Engineer: The target is a putative plasmid stability protein from Acaryochloris, possibly a single domain of it: MIILDTNVVSELMKSAPSSQVLNWMRDQDQRDLAVTVITLAEIYCGLGRLPEGRRRANLHRRFETFIDTGFQDRLLSFEPQAAVAYGKLCNTRLQQGLHADAFDMMIVAISQVYCCAMTKGRS

The starting binder is a nanobody: QVQLQESGGGLVQAGGSLRLSCAASGSKISLAYMTWYRQAPGKQREWVATMKTSGSVNYASSVEGRFTLSRDNAKNTVYLQMNSLKPEDTAVYYCNLKRFIDEYWGQGTQVTVSS

Co-folded model of the target and the binder:
């Protein structure tokens, strides 16, 4: 199972996504793809920063369509097991002197619970 | 492979009704978002209504209360019931099927509302 990162999802939301991303997506078995609720939160936050209007409404509809028709059963939640994994990940990175974004660490923690690979840029 | 065929357009007097149909092949409408758009001459394409996979429907404010989007999964067909038609509803109406990263369009059906 491959978790799509926020960058891949954001690219697919564009009116004209890159052919490289589209071709990669079409080469995958849709059943092997997953998205975390953390990515949903990031996308909704980004949509809320856009001015109200036709463009925001269209992007919102594209996003909801993409999620509902592609990932209904493969939206991965941040459950207690992921919270435990997050705590370990956070302390490991602090001991290594690394800065880490909280949302990135939550996605990694979810991926560890589900034993998932991640798309380019996080795994 | 996926094909959408609209029908039911025509000429109607203001205040009248029409029922548009969109028959799909090559994809199940129950697994997709089914949308109607319309485009009047010289204007941008306008969103009219969308049915989600759950069967719930959202409408543009300009048509809410007058238009009803429904589906028949056994016939793989969506219907747009258009009541209380106005001259401003005159347009080519397009059926759209969106699933995952793929999107498909019908060729459109003309609706003309005379005053």
């Amino acid at each position: 199972m491959i978790i799509l990162d926020t960058n891949v999802v954001s690219e697919l939301m564009k009116s004209a996504p890159s052919s490289q991303v589209l071709n990669w997506m079409r080469d995958q078995d849709q059943r092997d793809l997953a998205v975390t609720v953390i990515t949903l939160a990031e996308i909704y936050c980004g949509l809320g920063r856009l001015p109200e209007g036709r463009r925001r409404a269209n992007l919102h509809r594209r996003f909801e369509t993409f999620i509902d028709t592609g990932f209904q059963d493969r939206l991965l939640s941040f459950e207690p097991q992921a919270a435990v994994a997050y705590g370990k990940l956070c302390n490991t990175r602090l001991q290594q002197g690394l800065h880490a974004d909280a949302f990135d660490m939550m996605i990694v923690a979810i991926s560890q619970v589900y034993c998932c690979a991640m798309t380019k840029g996080r795994s | 492979q996926v094909q959408l065929q609209e029908s039911g357009g025509g000429l109607v007097q203001a205040g009248g009704s029409l029922r548009l149909s969109c028959a799909a092949s090559g994809s199940k409408i129950s697994l997709a978002y089914m949308t109607w758009y319309r485009q009047a001459p010289g204007k941008q394409r306008e969103w009219v209504a969308t049915m989600k996979t759950s069967g719930s429907v959202n409408y543009a404010s300009s048509v809410e209360g007058r238009f009803t989007l429904s589906r028949d999964n056994a016939k793989n067909t969506v219907y747009l019931q258009m009541n209380s038609l106005k001259p401003e509803d005159t347009a080519v109406y397009y059926c759209n099927l969106k699933r995952f990263i793929d999107e498909y369009w019908g060729q459109g059906t003309q609706v003309t509302v005379s005053s």

How does it sit?

Analyst: Every structure here is computed, and every verdict on binding is a prediction from those models, not a measurement. Numbering is sequential along each chain, not an antibody scheme.

The binder's CDR3 rests against a largely helical surface. Its F100 and I101 cover a mostly hydrophobic patch including target L12, M25, F66 and F71, while its K98 meets target T65 and its D102 pairs with target R26. Binder Y33, in CDR1, hydrogen-bonds to target D68, and K52, in CDR2, pairs with target E64. Framework Q44 and W47 reach target R54 and R61, respectively. Each round edits the template, meaning the best design so far.

Engineer: Binder L31, in CDR1, only grazes target T69. How would L to R at position 31 change engagement?

Analyst: Predicted engagement is about the same, so the template stays. Arginine also just grazes T69, suggesting a peripheral position.

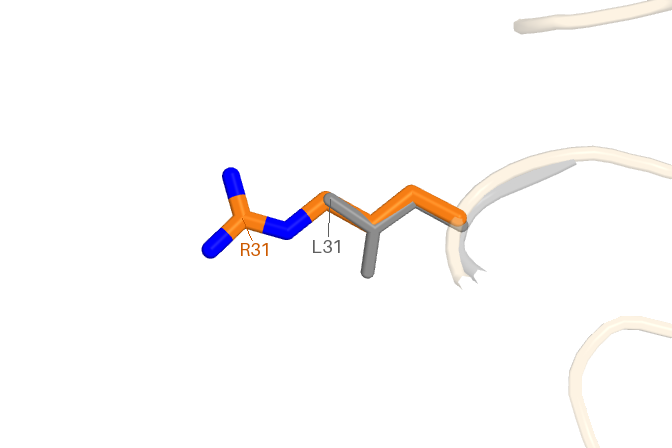
L to R at position 31, with no target residue near enough to draw; close-ups show old side chains gray, new ones orange and target residues blue. The close-ups each come from a single predicted structure, whose polar contacts are dashed; the text goes by what most predictions agree on, which may be fewer bonds.

Engineer: Binder I101 touches target L12, M25, R26 and F66. What does I to A at position 101 do to recognition?

Analyst: Recognition looks essentially the same in the model, and isoleucine stays. Alanine keeps only a faint contact with F66, while binder T53 settles against target T69, which may offset the lost packing.

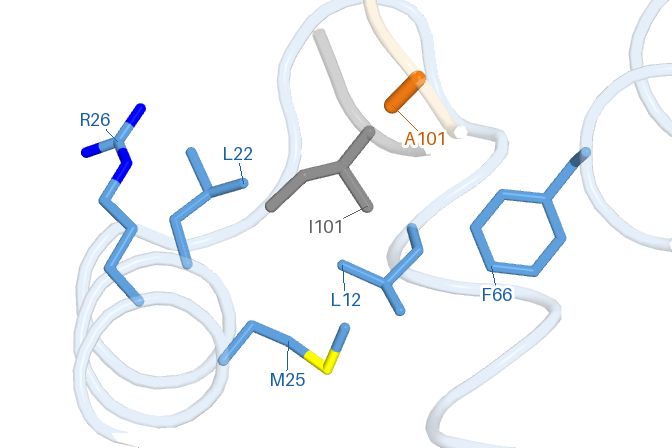
I to A at position 101, with target L12, M25, R26 and F66.

Engineer: Binder F100 lies against target M25, Q30, F66, G70 and F71, and its backbone hydrogen-bonds to target T69. Does F to G at position 100 make a weaker binder?

Analyst: Yes, weaker by prediction, so it is dropped. The variant cannot be placed reliably. Glycine probably leaves the hydrophobic patch uncovered and loosens the loop.

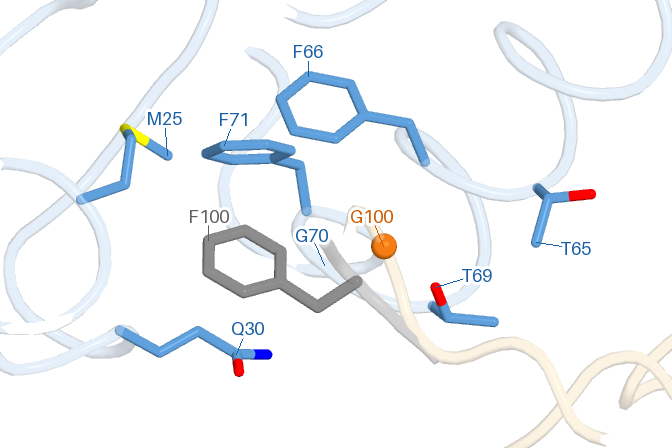
F to G at position 100, laid onto the earlier pose, with target M25, F66 and F71.

Engineer: Next come A to D at position 32, T to Q at 50 and D to Y at 102. Binder A32 brushes target T69, T50 in CDR2 has no steady contact, and D102 pairs with target R26. How does engagement change?

Analyst: Predicted engagement weakens, and the template stands. No dependable pose emerges. Losing the salt bridge could matter on this template, but no edit is isolated.

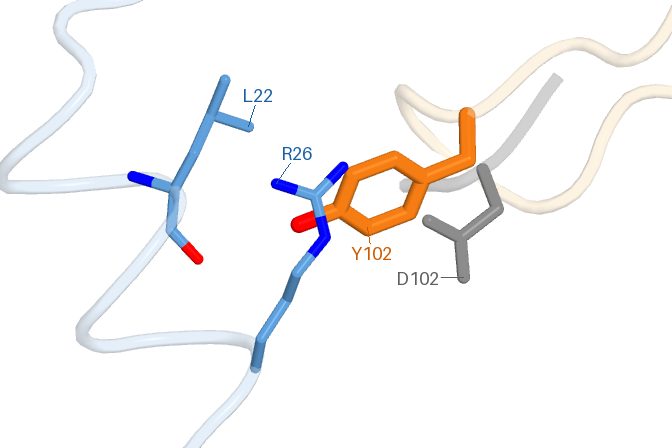
D to Y at position 102, laid onto the earlier pose, with target L22 and R26.

Engineer: Take K to E at position 98, F to G at 100 and D to Y at 102. The old residues meet target T65, the hydrophobic patch and target R26, respectively. How does recognition fare?

Analyst: It is predicted to suffer, so none is kept. The binder's placement is uncertain. Glycine was harmful alone and could account for this, leaving the other edits hard to judge.

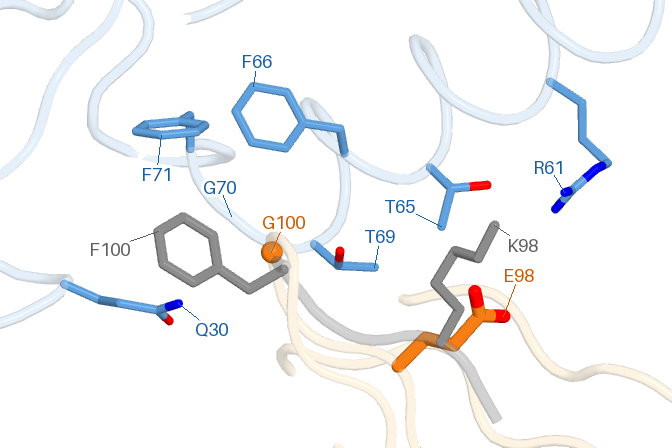
F to G at position 100 and K to E at 98, with target R61, T65, F66 and F71.

Engineer: What about L to F at position 31, Y to F at 33 and T to L at 53? Binder L31 skims target T69, and T53, in CDR2, skims target D68 and T69. Binder Y33 rests on target T65, D68 and T69, hydrogen-bonding to D68. Is binding weaker?

Analyst: Yes, predicted binding is weaker, and the set is discarded. There is no trustworthy pose. Removing two hydroxyls beside the acidic D68 may be costly, though the blame cannot be divided.

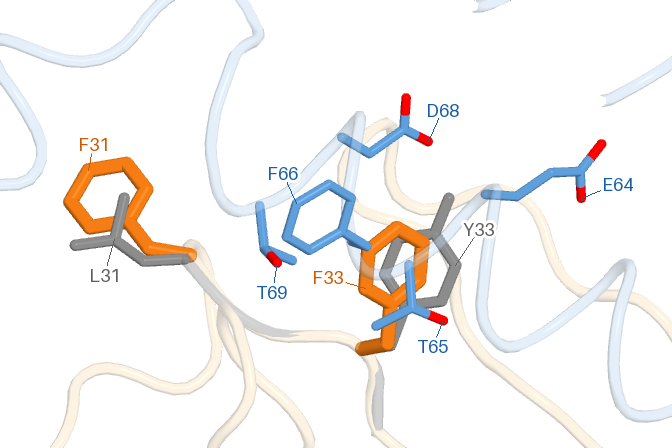
Y to F at position 33 and L to F at 31, laid onto the earlier pose, with target T65, D68 and T69.

Engineer: Consider L to R at position 31, K to E at 98 and R to K at 99. Binder K98 contacts target T65, while L31 and R99 lightly touch target T69. What happens to engagement?

Analyst: Predicted engagement strengthens, and all three edits enter the template. The new residues make the same contacts, so these don't explain the gain. Glutamate might suit the nearby target R61 and R62 better than lysine does. Arginine at 31 made little difference alone, but the CDR3 edits are not separated.

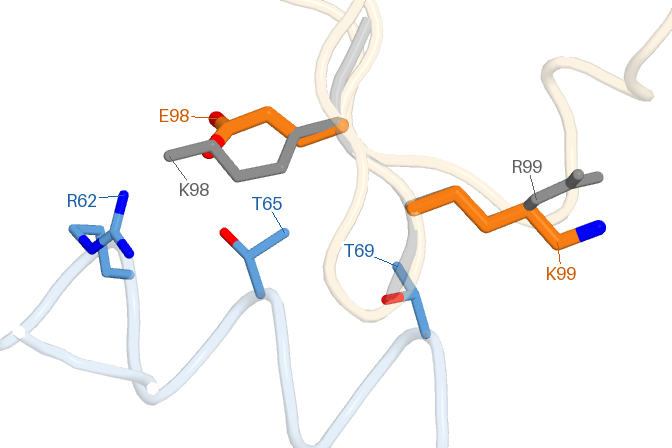
K to E at position 98 and R to K at 99, with target R62, T65 and T69.

Engineer: Binder A32 just reaches target T69. How does A to D at position 32, alone, affect recognition?

Analyst: Modelled recognition is essentially unchanged, so alanine remains. Aspartate touches T69 just as lightly, apparently finding neither a partner nor an obstacle.

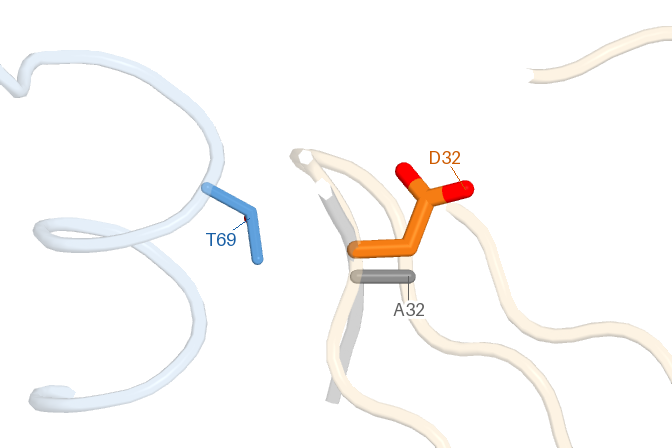
A to D at position 32, with target T69.

Engineer: Now Y to S at position 33, F to W at 100 and D to E at 102. Binder Y33 bonds to target D68, F100 covers the patch, and D102 pairs with target R26. Does this weaken binding?

Analyst: No, predicted binding is about level, and the template stays. Serine touches only target T65, tryptophan adds target L33 to the patch contacts, and glutamate keeps the salt bridge. Binder I101 loses target L12, but binder W47 meets target R61 and binder T53 now hydrogen-bonds to D68, perhaps standing in for tyrosine.

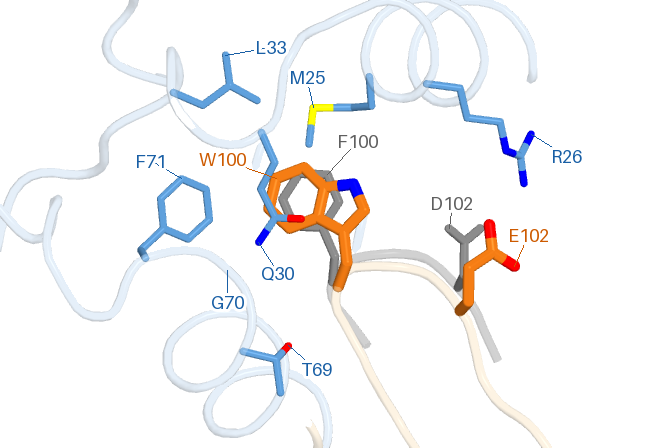
F to W at position 100 and D to E at 102, with target M25, R26, L33 and F71.

Engineer: Binder R31 grazes target T69. How would R to E at position 31 change engagement?

Analyst: Predicted engagement hardly moves, so arginine stays. Glutamate grazes T69 too, and binder Y37 gains a hydrogen bond to target R61. Tolerance of either charge fits an exposed position.

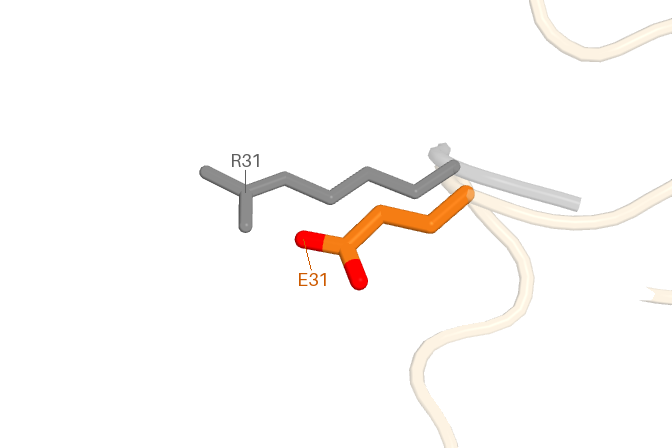
R to E at position 31, with no target residue near enough to draw.

Engineer: In this template, binder I101 touches target L12, R26 and F66. What does I to W at position 101 do to recognition?

Analyst: Recognition suffers in the prediction, and the edit is rejected. The model finds no settled placement. Since alanine was tolerated earlier, tryptophan may simply be too bulky.

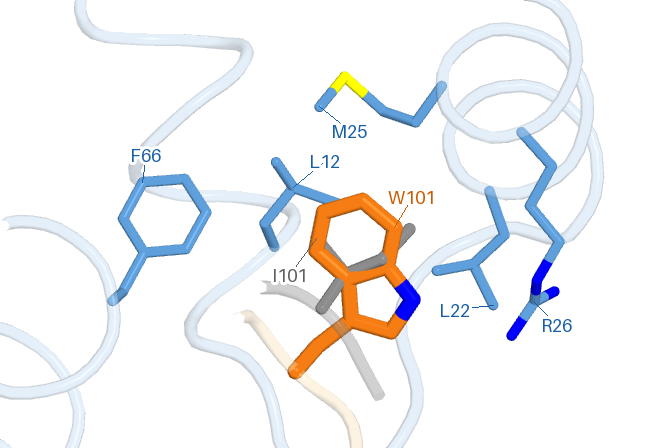
I to W at position 101, with target L12, M25, R26 and F66.

Engineer: With those same isoleucine contacts at stake, does I to H at position 101 make a weaker binder?

Analyst: Yes, far weaker by prediction, so isoleucine stays. Again the pose is unreliable. Histidine is smaller than tryptophan, so size cannot be everything. A rigid, polar ring probably fits poorly against target L12 and F66.

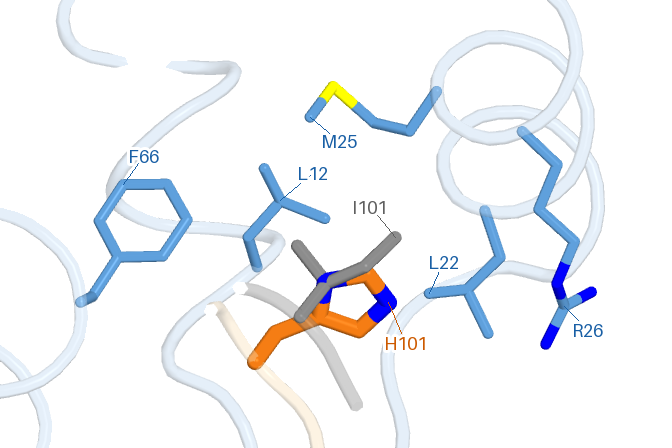
I to H at position 101, with target L12, M25, R26 and F66.

Engineer: Binder E98 rests against target T65. How would E to Y at position 98 change engagement?

Analyst: Computed engagement is about the same, and glutamate stays. Tyrosine keeps T65, and both lies along and hydrogen-bonds to target R62. Binder E103 also pairs with R62, and binder W47 meets target R61. These additions bring no clear gain, but suggest that position 98 need not be acidic.

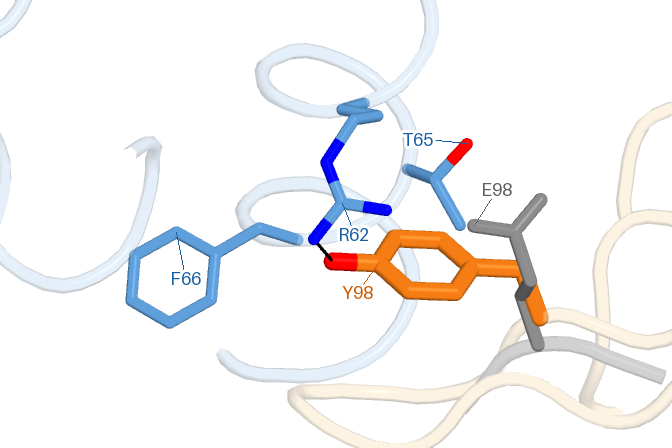
E to Y at position 98, with target R62, T65 and F66.

Engineer: Take Y to F at position 33, F to M at 100 and D to M at 102. The old residues supply a hydrogen bond to target D68, cover for the patch and the salt bridge to target R26. How is recognition affected?

Analyst: Predicted recognition suffers badly, and nothing is kept. No credible pose remains. Losing two polar links together is a plausible cause, but no single edit can be blamed.

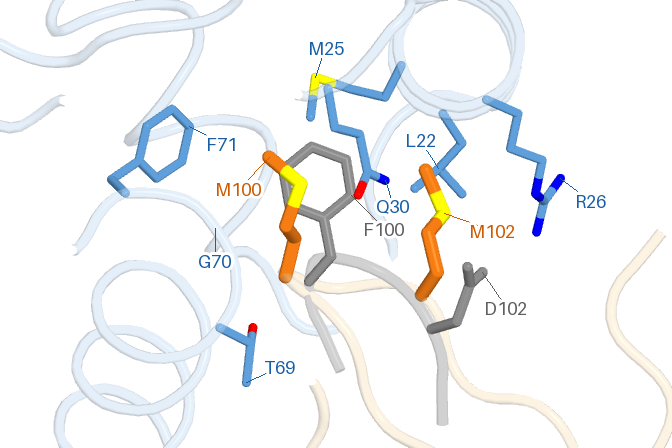
F to M at position 100 and D to M at 102, with target M25, R26 and F71.

Engineer: Next are Y to H at position 33, T to D at 53 and D to K at 102. Binder Y33 bonds to target D68, T53 skims target D68, T69 and Q72, and D102 pairs with target R26. Is binding weaker?

Analyst: Yes, predicted binding is much weaker, and the template holds. The binder cannot be positioned with confidence. Aspartate near D68 and lysine near R26 would each bring like charges together, so repulsion may contribute.

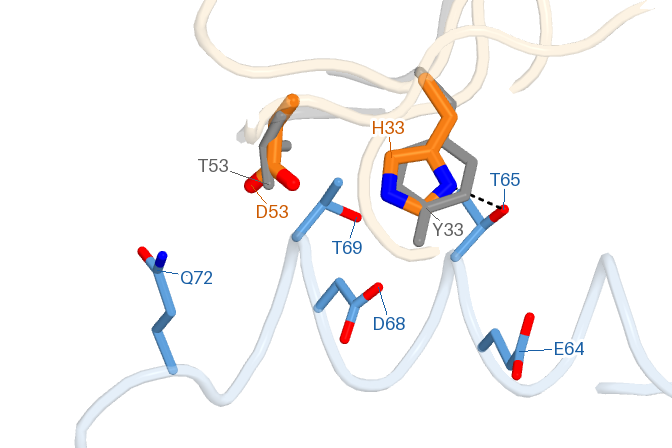
Y to H at position 33 and T to D at 53, with target D68, T69 and Q72.

Engineer: Consider A to T at position 32, Y to K at 33 and F to I at 100. Binder A32 brushes target T69, Y33 lies over target T65, D68 and T69, and F100 covers the patch. How does engagement change?

Analyst: Predicted engagement weakens sharply, so the set is dropped. The pose is unresolved. Lysine may lose tyrosine's flat packing, and branched isoleucine may fit the patch poorly, but neither is seen alone.

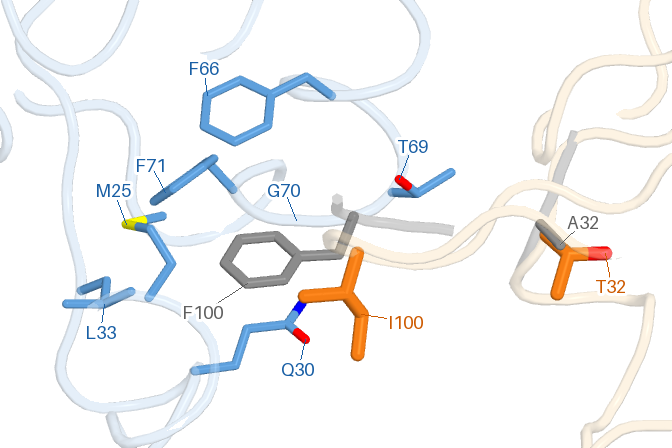
F to I at position 100 and A to T at 32, laid onto the earlier pose, with target M25, F66 and T69.

Engineer: Binder F100 still touches target M25, Q30, F66, G70 and F71. What does F to M at position 100, alone, do to recognition?

Analyst: Predicted recognition improves, and methionine joins the template. It keeps those contacts except M25, along with the backbone bond to target T69. Binder T53 gains packing against T69, while binder I101 leaves target R26. A flexible hydrophobic chain may let the loop seat better. The earlier loss involving methionine therefore probably arose from its companion edits or their combination.

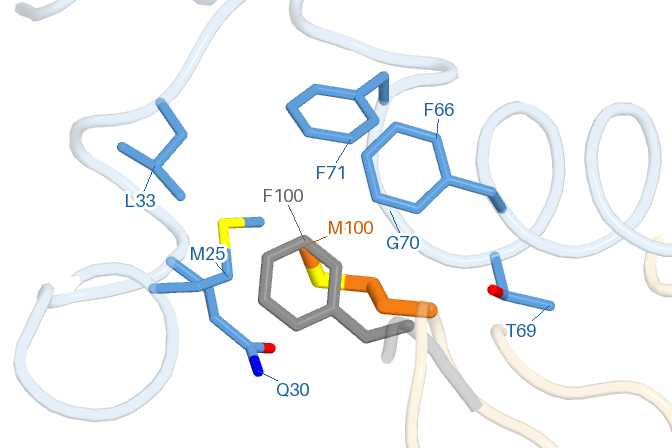
F to M at position 100, with target Q30, F66, G70 and F71.

Engineer: Now K to R at position 99, M to F at 100 and D to L at 102. Binder K99 hydrogen-bonds to the backbone of target T69, M100 covers the patch, and D102 pairs with target R26. Does this make a weaker binder?

Analyst: Yes, far weaker in the model, so the template stays. No convincing placement emerges. The set undoes the helpful methionine edit and removes the acid facing R26, and both may contribute.

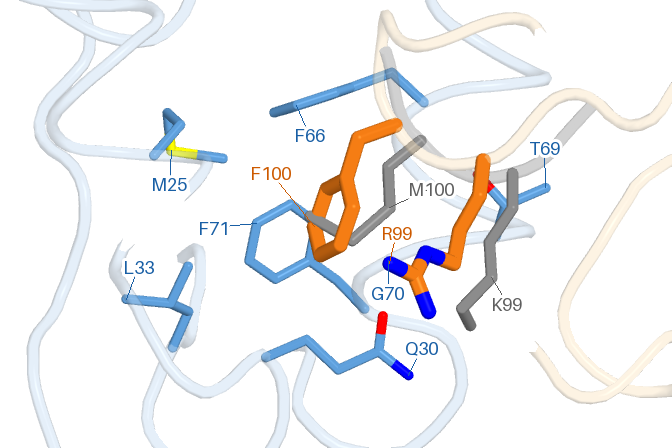
M to F at position 100 and K to R at 99, with target F66, T69 and F71.

Engineer: On this template, take A to D at position 32, T to Q at 50 and D to Y at 102. Binder A32 brushes target T69, T50 brushes target R61, and D102 pairs with target R26. How would engagement change?

Analyst: Predicted engagement strengthens, and all three are kept. Aspartate and glutamine retain those faint contacts. Tyrosine gives up the salt bridge and skims target M25, R26 and Q30, while binder T53 gains a hydrogen bond to target D68. Which edit helps is unclear. The same set hurt the starting design, so its effect evidently depends on the changes since made at positions 31 and 98 to 100.

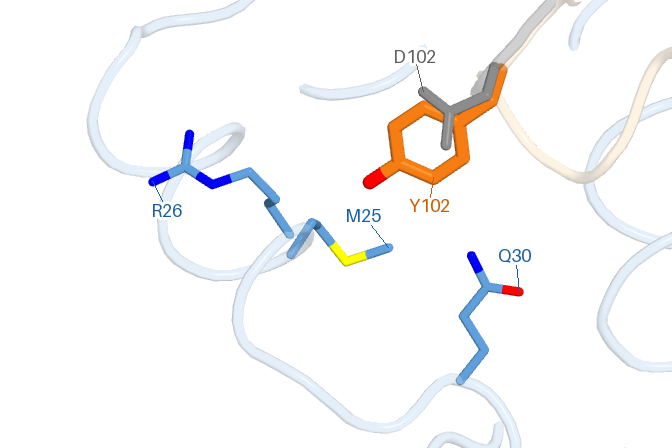
D to Y at position 102, with target M25, R26 and Q30.

Engineer: Which design is best overall?

Analyst: That one, predicted to bind far better than the start, with a confidently modelled interface. It carries R31, D32, Q50, E98, K99, M100 and Y102: QVQLQESGGGLVQAGGSLRLSCAASGSKISRDYMTWYRQAPGKQREWVAQMKTSGSVNYASSVEGRFTLSRDNAKNTVYLQMNSLKPEDTAVYYCNLEKMIYEYWGQGTQVTVSS

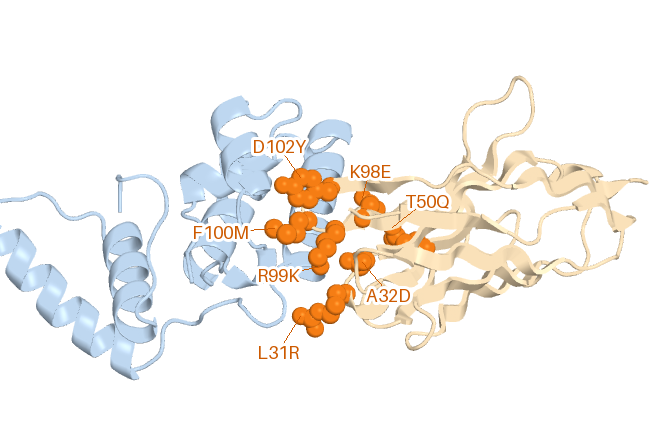
The final complex, with the target pale blue, the binder pale orange and side chains that differ from the start as orange spheres.

Engineer: What does this target want from a binder?

Analyst: The predictions favor hydrophobic CDR3 side chains around target F66. At binder position 100, methionine does better than phenylalanine, tryptophan is tolerated within a set, and glycine is best avoided. Position 101 suits a modest aliphatic residue, such as isoleucine against target L12 and F66, and disfavors tryptophan and histidine.

Beside that patch, the models favor hydrogen bonding. Binder Y33 and T53 both bond to target D68, T53 also bonds to target Q72, and binder K99 and the M100 backbone hold target T69. Sets that removed the hydroxyl at 33 all fared worse, though that change was never isolated. Binder E98 finally pairs with target R61, although tyrosine served about as well earlier.

Binder positions 31 and 32 appear permissive. The salt bridge from binder position 102 to target R26 is dispensable in the final design, yet every other set that removed it was predicted to bind worse, so that position is best judged together with the rest of CDR3.